# Editing a minibinder against a bacterial DNA alkylation repair protein

The target is a bacterial DNA alkylation repair protein.

Target sequence: MAKTYYNLSKDDLGGLIKSRFNEERLLALVILINQYQKASDNDKKFFYEFYIDNIKYVNNWNLVDASAHYIIGAYLWDKDKEYLFKLAKSENLWERRIAMVATWYFIRKNELNLTFKIAQLLLNDKHDLIHKAVGWMLCEAGKKDEKQLIDFLNQHISQMPRTTLRYAIERFPKETRRHYILKN

Starting binder: SEEELEKLMKELKDLLEETEFKHGYFIFKDDKSLKKFKELIKKIFEVREEYPNEFEKVLFKHFGLEIN

Here is the predicted structure of the unmutated complex.
């Protein structure tokens, strides 16, 4: 039986990622992740570039949260991180959220430095969805190393958005959470 | 039904496991597999109209994905 070739960028999957329906874009991203994870290193580059070329369609919190660490985080793990800092400085809300959530891949591999660097860069962000993403990643980092989270909190408590703080300390005991809230 | 969505998602995952990717192309076993892929996508969205609240959960379950 002859194998059948299916061009990703011109076929149904390429159409799904560009859909005006959020659920179709989500399915496209999940298929992309599935194929990325089984691909060779050379083909992983293609899926990474496909994600980047279509990043404007990754335009809702659930799309970002499902995909950023599995594609962007995973690809850049052993590569130059400059692109993540570029995304973190973007005027586009979703690109800034992608930069923060991509660091979740690093947290899972017990590398926390990038998370704290990106979180510090985004502490002055004005958008609620960035406050939540930063707080969420800080909380995840704290699960791996509570002492580093505490050090970060003590260094930045006065400039931290209230929502970011609440998310970051969610797992702390009630009295400890109250202590940090009062200092904010 | 929700059971039908579960079945369709499992079939999609299983089909993608036998699919290779090389040089910018998905490589299906044959034309039947490519046609099945297209039919599964269509059917999933048809069934999804009936169970919109379960779509994301079922999708992530069968693809082994973690989100917040």
């Amino acid at each position: 039986m002859a194998k059948t070739y299916y061009n990703l960028s011109k076929d149904d999957l390429g159409g799904l990622i560009k859909s005006r329906f959020n659920e179709e874009r989500l399915l496209a991203l999940v298929i992309l992740i599935n194929q990325y994870q089984k691909a060779s290193d050379n083909d992983k580059k293609f899926f990474y570039e496909f994600y980047i070329d279509n990043i404007k369609y990754v335009n809702n919190w659930n799309l970002v949260d499902a995909s950023a660490h599995y594609i962007i985080g995973a690809y850049l793990w052993d590569k130059d991180k400059e692109y993540l800092f570029k995304l973190a400085k973007s005027e586009n809300l979703w690109e800034r959220r992608i930069a923060m959530v991509a660091t979740w891949y690093f947290i899972r591999k017990n590398e926390l430095n990038l998370t704290f660097k990106i979180a510090q860069l985004l502490l002055n962000d004005k958008h609620d969805l960035i406050h939540k993403a930063v707080g969420w990643m800080l909380c995840e980092a704290g699960k791996k190393d509570e002492k580093q989270l505490i050090d970060f909190l003590n260094q930045h408590i006065s400039q931290m958005p209230r929502t970011t703080l609440r998310y970051a300390i969610e797992r702390f005991p009630k009295e400890t959470r109250r202590h940090y809230i009062l200092k904010n | 039904s929700e059971e039908e969505l579960e079945k369709l998602m499992k079939e999609l995952k299983d089909l993608l496991e036998e699919t290779e990717f090389k040089h910018g192309y998905f490589i299906f076993k044959d034309d039947k597999s490519l046609k099945k892929f297209k039919e599964l996508i269509k059917k999933i969205f048809e069934v999804r109209e009936e169970y919109p609240n379960e779509f994301e959960k079922v999708l992530f379950k069968h693809f082994g994905l973690e989100i917040n």

All structures and the effects of all edits were computed, not measured.

## 1. F55M and F63N

With F55M and F63N together, predicted affinity fell sharply. Both phenylalanines sat in the binder's third helix, F55 against target E23 and F63 against target V30 and N34. The mutant could not be placed reliably on the target. Losing two aromatic rings probably weakened the packing, though neither edit was tested alone.

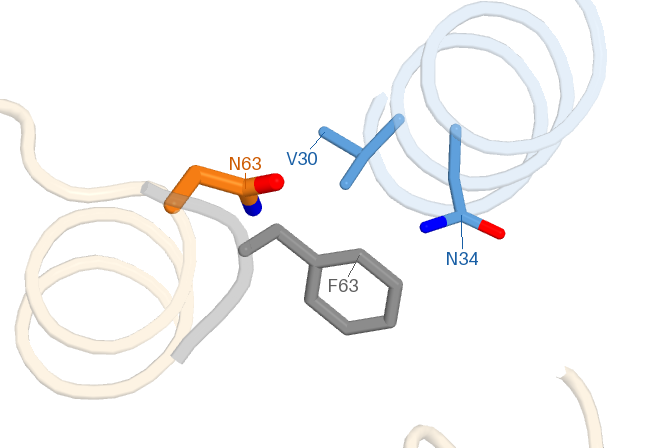
F63N laid onto the earlier pose near target V30 and N34, with the old side chain gray, the new one orange and target residues blue. Only one of the repeated predictions is pictured each time, with dashes for its possible hydrogen bonds; the discussion ignores those that don't recur across predictions.

## 2. L16I and D31S

Computed binding went down with L16I and D31S. In the first helix, I16 kept leucine's contact with target I31, but its backbone hydrogen bond to target Q35 gave way to packing. In the second helix, S31 touched target Y6 and lost the aspartate's hydrogen bonds to target T4. Either loss could have mattered.

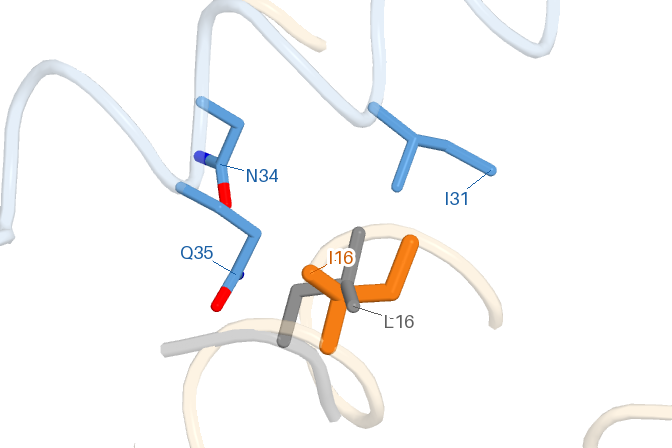
L16I beside target I31, N34 and Q35.

## 3. K29P

The calculation disfavored K29P. This loop residue only grazed the target's N-terminus before and after, so contacts explain little. Proline restricts the backbone and may have strained the turn following the binder's second strand.

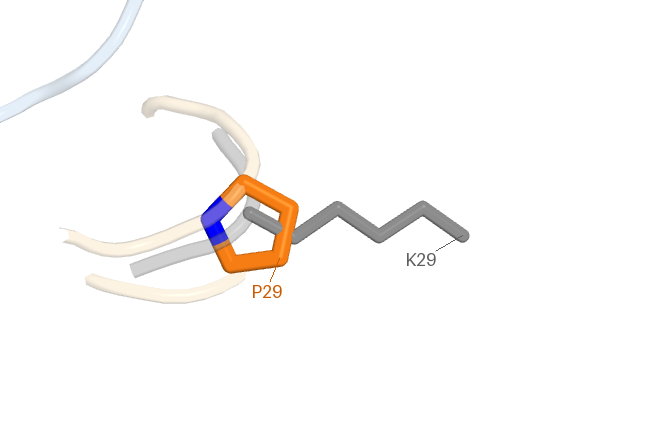
K29P, with no target residue near enough to draw.

## 4. E56Q

E56Q left predicted affinity about the same. The third-helix glutamine still lay against target L26 and added a hydrogen bond to target N62. Neither that bond nor removing the charge brought a clear benefit, and the edit was not kept.

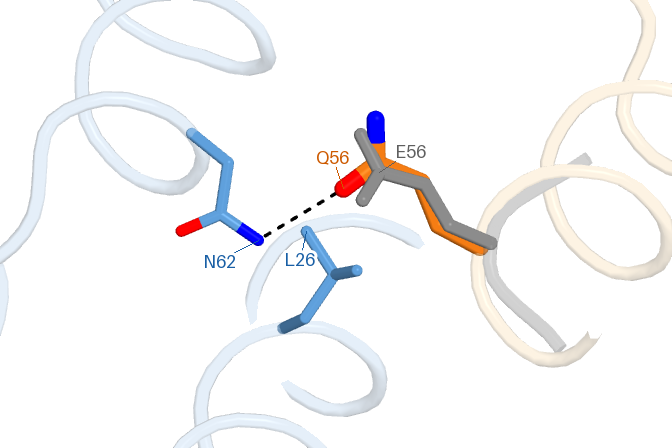
E56Q beside target L26 and N62.

## 5. L16F

Predicted affinity decreased with L16F. Like isoleucine earlier, phenylalanine packed against target I31 and Q35 but lost the backbone hydrogen bond to Q35. This suggests that leucine's shape let the end of the first helix settle into place better than another hydrophobic side chain could.

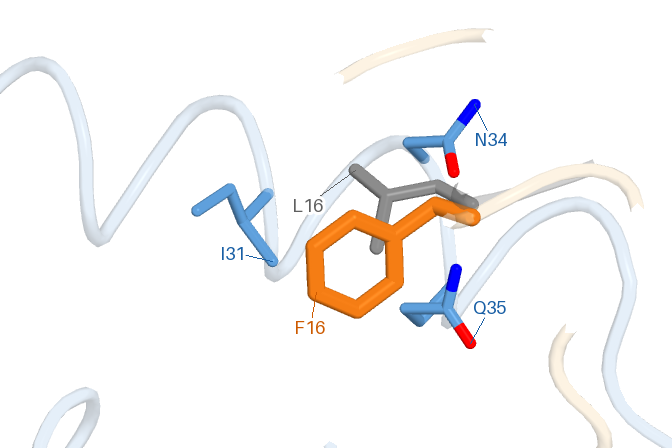
L16F beside target I31, N34 and Q35.

## 6. Y25N and F28Q

Y25N with F28Q was expected to hurt binding. Both lay in the binder's second strand, which paired with the target's N-terminal strand. Y25 had covered target Y5, Y6 and N7, whereas asparagine reached only N7. Q28 lost the ring's packing on target Y6, and its backbone bond moved from target T4 to Y6. The polar replacements apparently disturbed both side-chain packing and strand pairing.

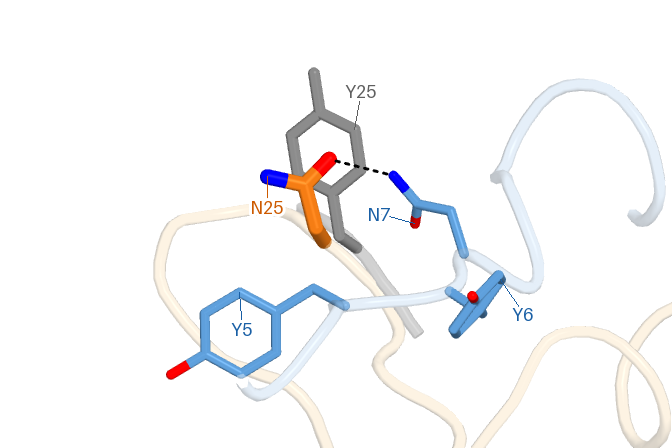
Y25N beside target Y5, Y6 and N7.

## 7. L12F and K22R

Combining L12F with K22R lowered predicted affinity. First-helix L12 had only brushed target L27 and I31, and phenylalanine packed more fully on I31. Position 22, in the first strand, remained at the fringe of target D43. Binder F21 lost its contact with target L8, so the added bulk may have displaced the binder a little.

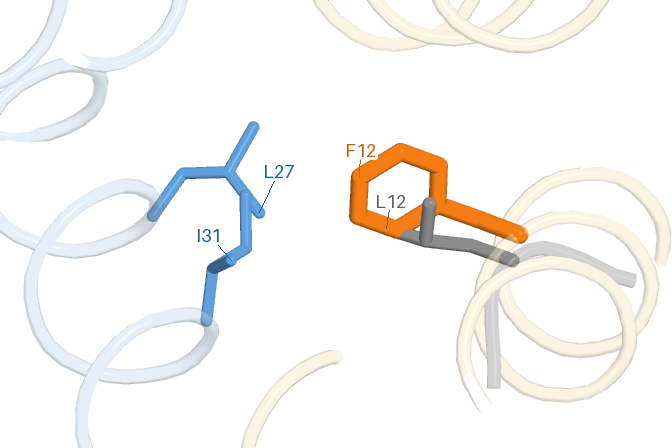
L12F near target L27 and I31.

## 8. P52N and F63Y

Computed binding dropped steeply for P52N and F63Y. In the third helix, P52 had scarcely reached target E23, while F63 had rested on target V30 and N34. No dependable pose emerged. Both mutants that put a polar group at position 63 fared this way, hinting at a need for a nonpolar ring, but each carried a second edit.

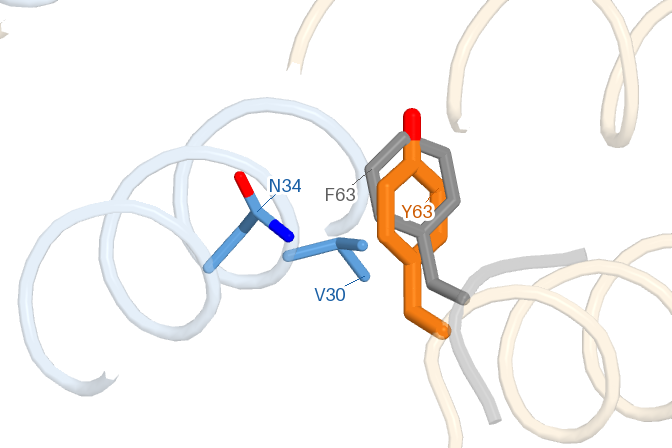
F63Y beside target V30 and N34.

## 9. L34A and I67M

Predicted affinity rose with L34A and I67M. Alanine in the second helix preserved leucine's contacts with target T4 and Y6, suggesting that a small side chain sufficed beside that strand. In the C-terminal loop, I67 had touched target D65. Methionine found no lasting partner, but neighboring binder N68 gained a hydrogen bond to D65. Which edit helped is unresolved, and both entered the working design.

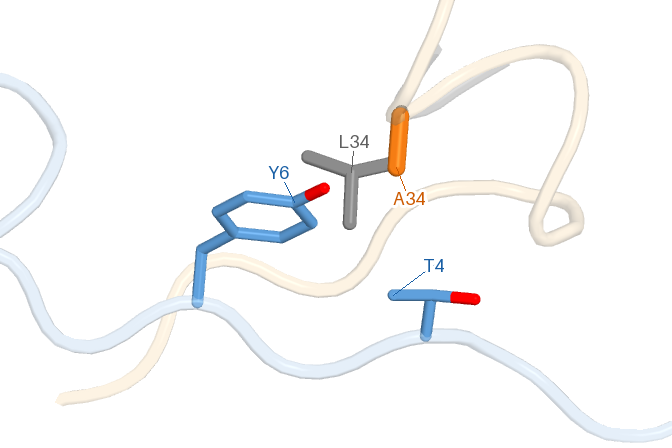
L34A beside target T4 and Y6.

## 10. L12V

L12V reduced predicted affinity. The shorter valine lost even leucine's faint contacts with target L27 and I31. So small a loss hardly explains the result, but valine also suits helices less well and may have given the binder's own fold less support.

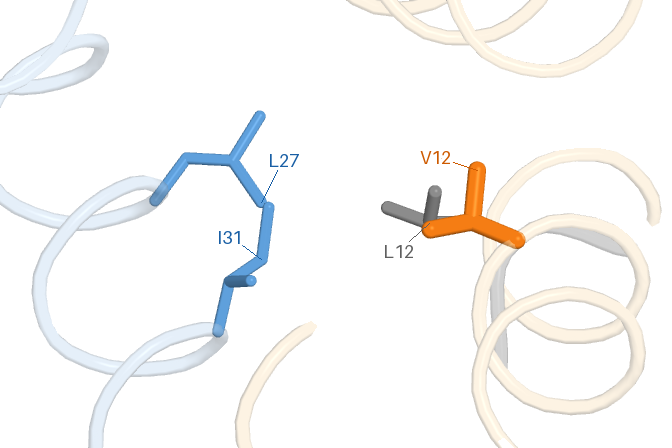
L12V near target L27 and I31.

## 11. E20Y and E56W

The calculation strongly disfavored E20Y with E56W. Tyrosine in the first strand gave up the salt bridge to target K3 and formed no stable replacement contact. W56 packed on target L26 and N62, while binder N68 lost its bond to target D65. The missing charge pair or the bulky tryptophan could have been responsible.

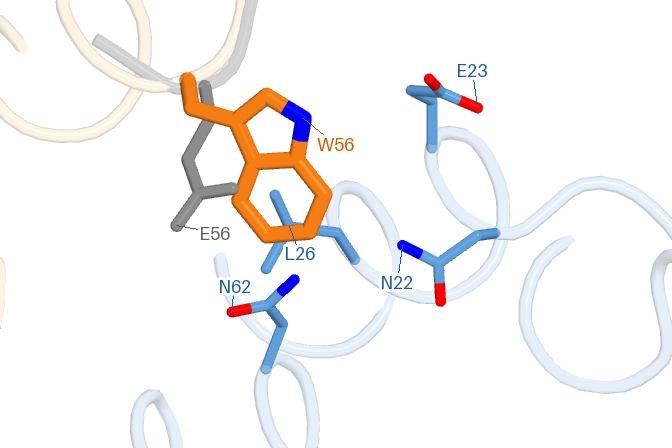
E56W among target N22, E23, L26 and N62.

## 12. Y25R and F60Q

Predicted affinity fell heavily with Y25R and F60Q. Of tyrosine's three target partners, R25 retained only Y5. In the third helix, F60 had covered target L26, V30 and A66, a nonpolar patch that glutamine no longer held. The mutant thus shed aromatic packing in two separate regions, and their shares of the loss are unknown.

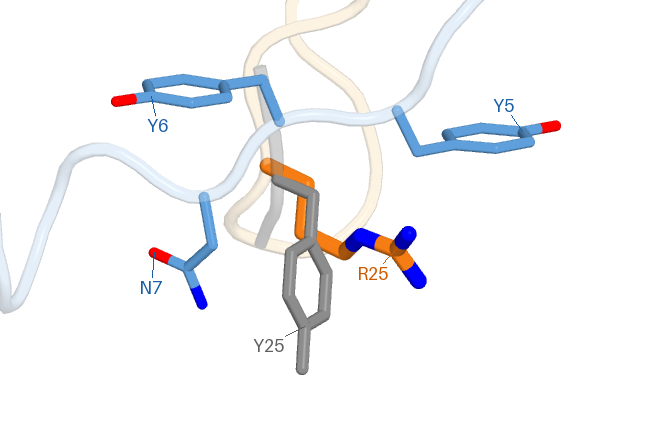
Y25R beside target Y5, Y6 and N7.

## 13. L65I

L65I increased predicted affinity and joined the working design. This C-terminal loop residue kept its contacts with target V30, I33 and Y70 and added A66. The backbones of binder G64 and E66 gained hydrogen bonds to target Y70, and binder M67 reached target W61, although N68 lost its bond to target D65. Isoleucine branches close to the backbone, which may have both fitted the patch and steadied the loop.

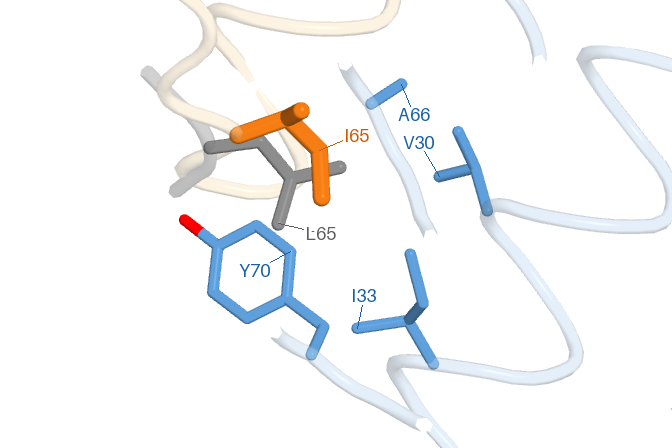
L65I among target V30, I33, A66 and Y70.

## 14. I27V and E66D

Computed binding was essentially unchanged by I27V and E66D. In the second strand, valine kept target Y5 and added Y6. In the loop, aspartate preserved the salt bridge to target R108 and the backbone bond to target Y70, adding one to H69. Gains and losses elsewhere seemed to balance, and neither conservative edit was retained.

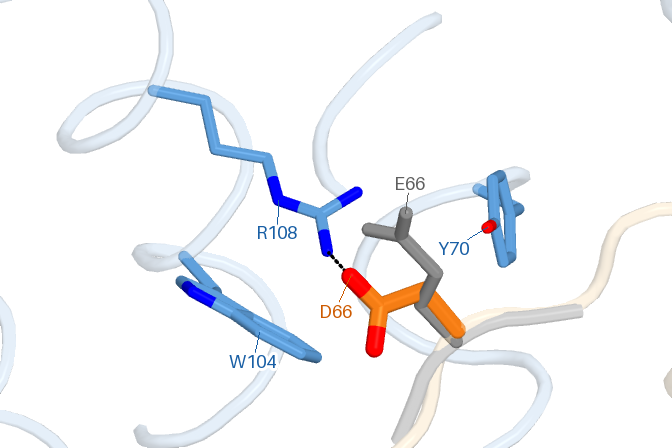
E66D near target Y70, W104 and R108.

## 15. F45L

F45L made little difference to predicted affinity. The second-helix phenylalanine had touched target L16, E24 and L27, while leucine reached only E24. New packing from the binder's first helix onto target I31 and N34 may have compensated. The working design kept F45.

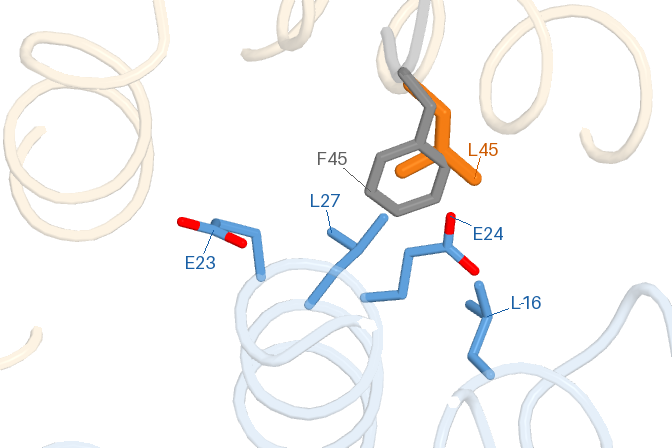
F45L near target L16, E23, E24 and L27.

## 16. L12E

L12E was expected to hurt binding severely. Leucine had made only a glancing contact with target L27, yet with glutamate the binder had no trustworthy pose. A charge probably fitted poorly in a hydrophobic spot between the binder's core and the target. Together with the valine and phenylalanine mutants, this suggested that size and nonpolar character both mattered here.

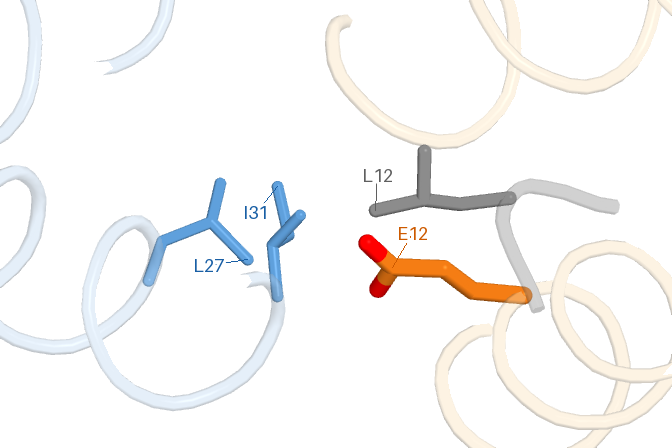
L12E near target L27 and I31.

## 17. F21K

With F21K, computed binding went far down. The first-strand ring had nestled against target D43, F46 and F47. Lysine held no consistent contact, even with acidic D43 in that site. The binder shifted, and its L16 and E17 lost hydrogen bonds to target Q35, K38 and N34. The ring therefore appeared to anchor the surrounding interface.

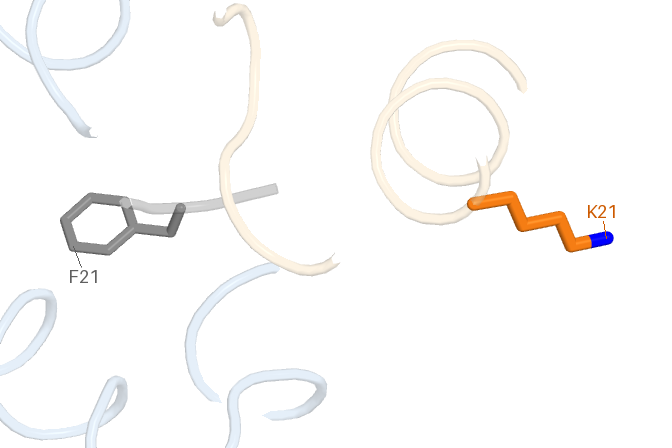
F21K with the old binder laid onto the new pose and no target residue near enough to draw.

## 18. F26L and F37Y

The calculation favored F26L with F37Y, and both were carried forward. Second-strand F26 had packed on target L13, Q35 and F47. Leucine gave up those contacts but made a backbone hydrogen bond with target Y6. In the second helix, Y37 traded target I31 for Y6 and added a hydrogen bond to target D12, a natural partner for its hydroxyl. Binder F21 also regained target L8. Better strand pairing and the new polar contact are both plausible causes.

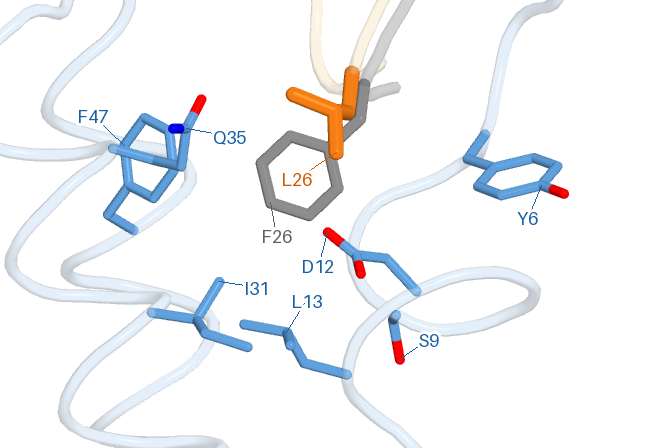
F26L among target Y6, S9, D12, L13, I31, Q35 and F47.

## The final design

The best design combined F26L, L34A, F37Y, L65I and I67M. Its predicted affinity was far above that of the starting binder, and its interface was modelled with confidence.

Final binder: SEEELEKLMKELKDLLEETEFKHGYLIFKDDKSAKKYKELIKKIFEVREEYPNEFEKVLFKHFGIEMN

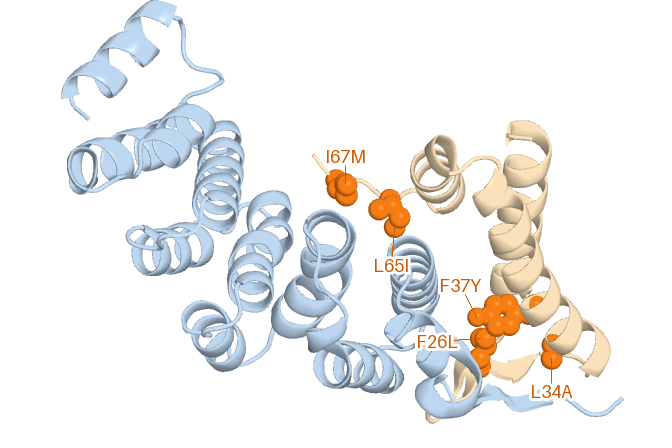
The final complex, with the target pale blue, the binder pale orange and side chains that differ from the start shown as orange spheres.

## What this target wants

Around the target's N-terminal strand, the predictions favor a paired binder strand, with backbone bonds from positions 26 and 28 to target Y6 and T4. They favor an aromatic anchor at binder 21 against target F46 and F47. Paired edits also support rings at binder 25 and 28, alanine at 34, and leucine at 26 combined with a tyrosine at 37 that bonds to target D12.

Along the target's helices, they favor leucine at binder 12 and 16, and isoleucine at 65 against target V30, I33, A66 and Y70. Phenylalanines at binder 55, 60 and 63 seem worth keeping, although none was edited alone. There is some freedom elsewhere: binder 45 accepted leucine, 56 accepted glutamine, and valine at 27 was tolerated together with an aspartate at 66 that still paired with target R108.

The predictions argue against charge at binder 12 or 21, proline at 29, and polar replacements for the rings covering the target's nonpolar patch around L26 and V30. Extra bulk or an extra hydrogen bond did not by itself ensure better computed binding.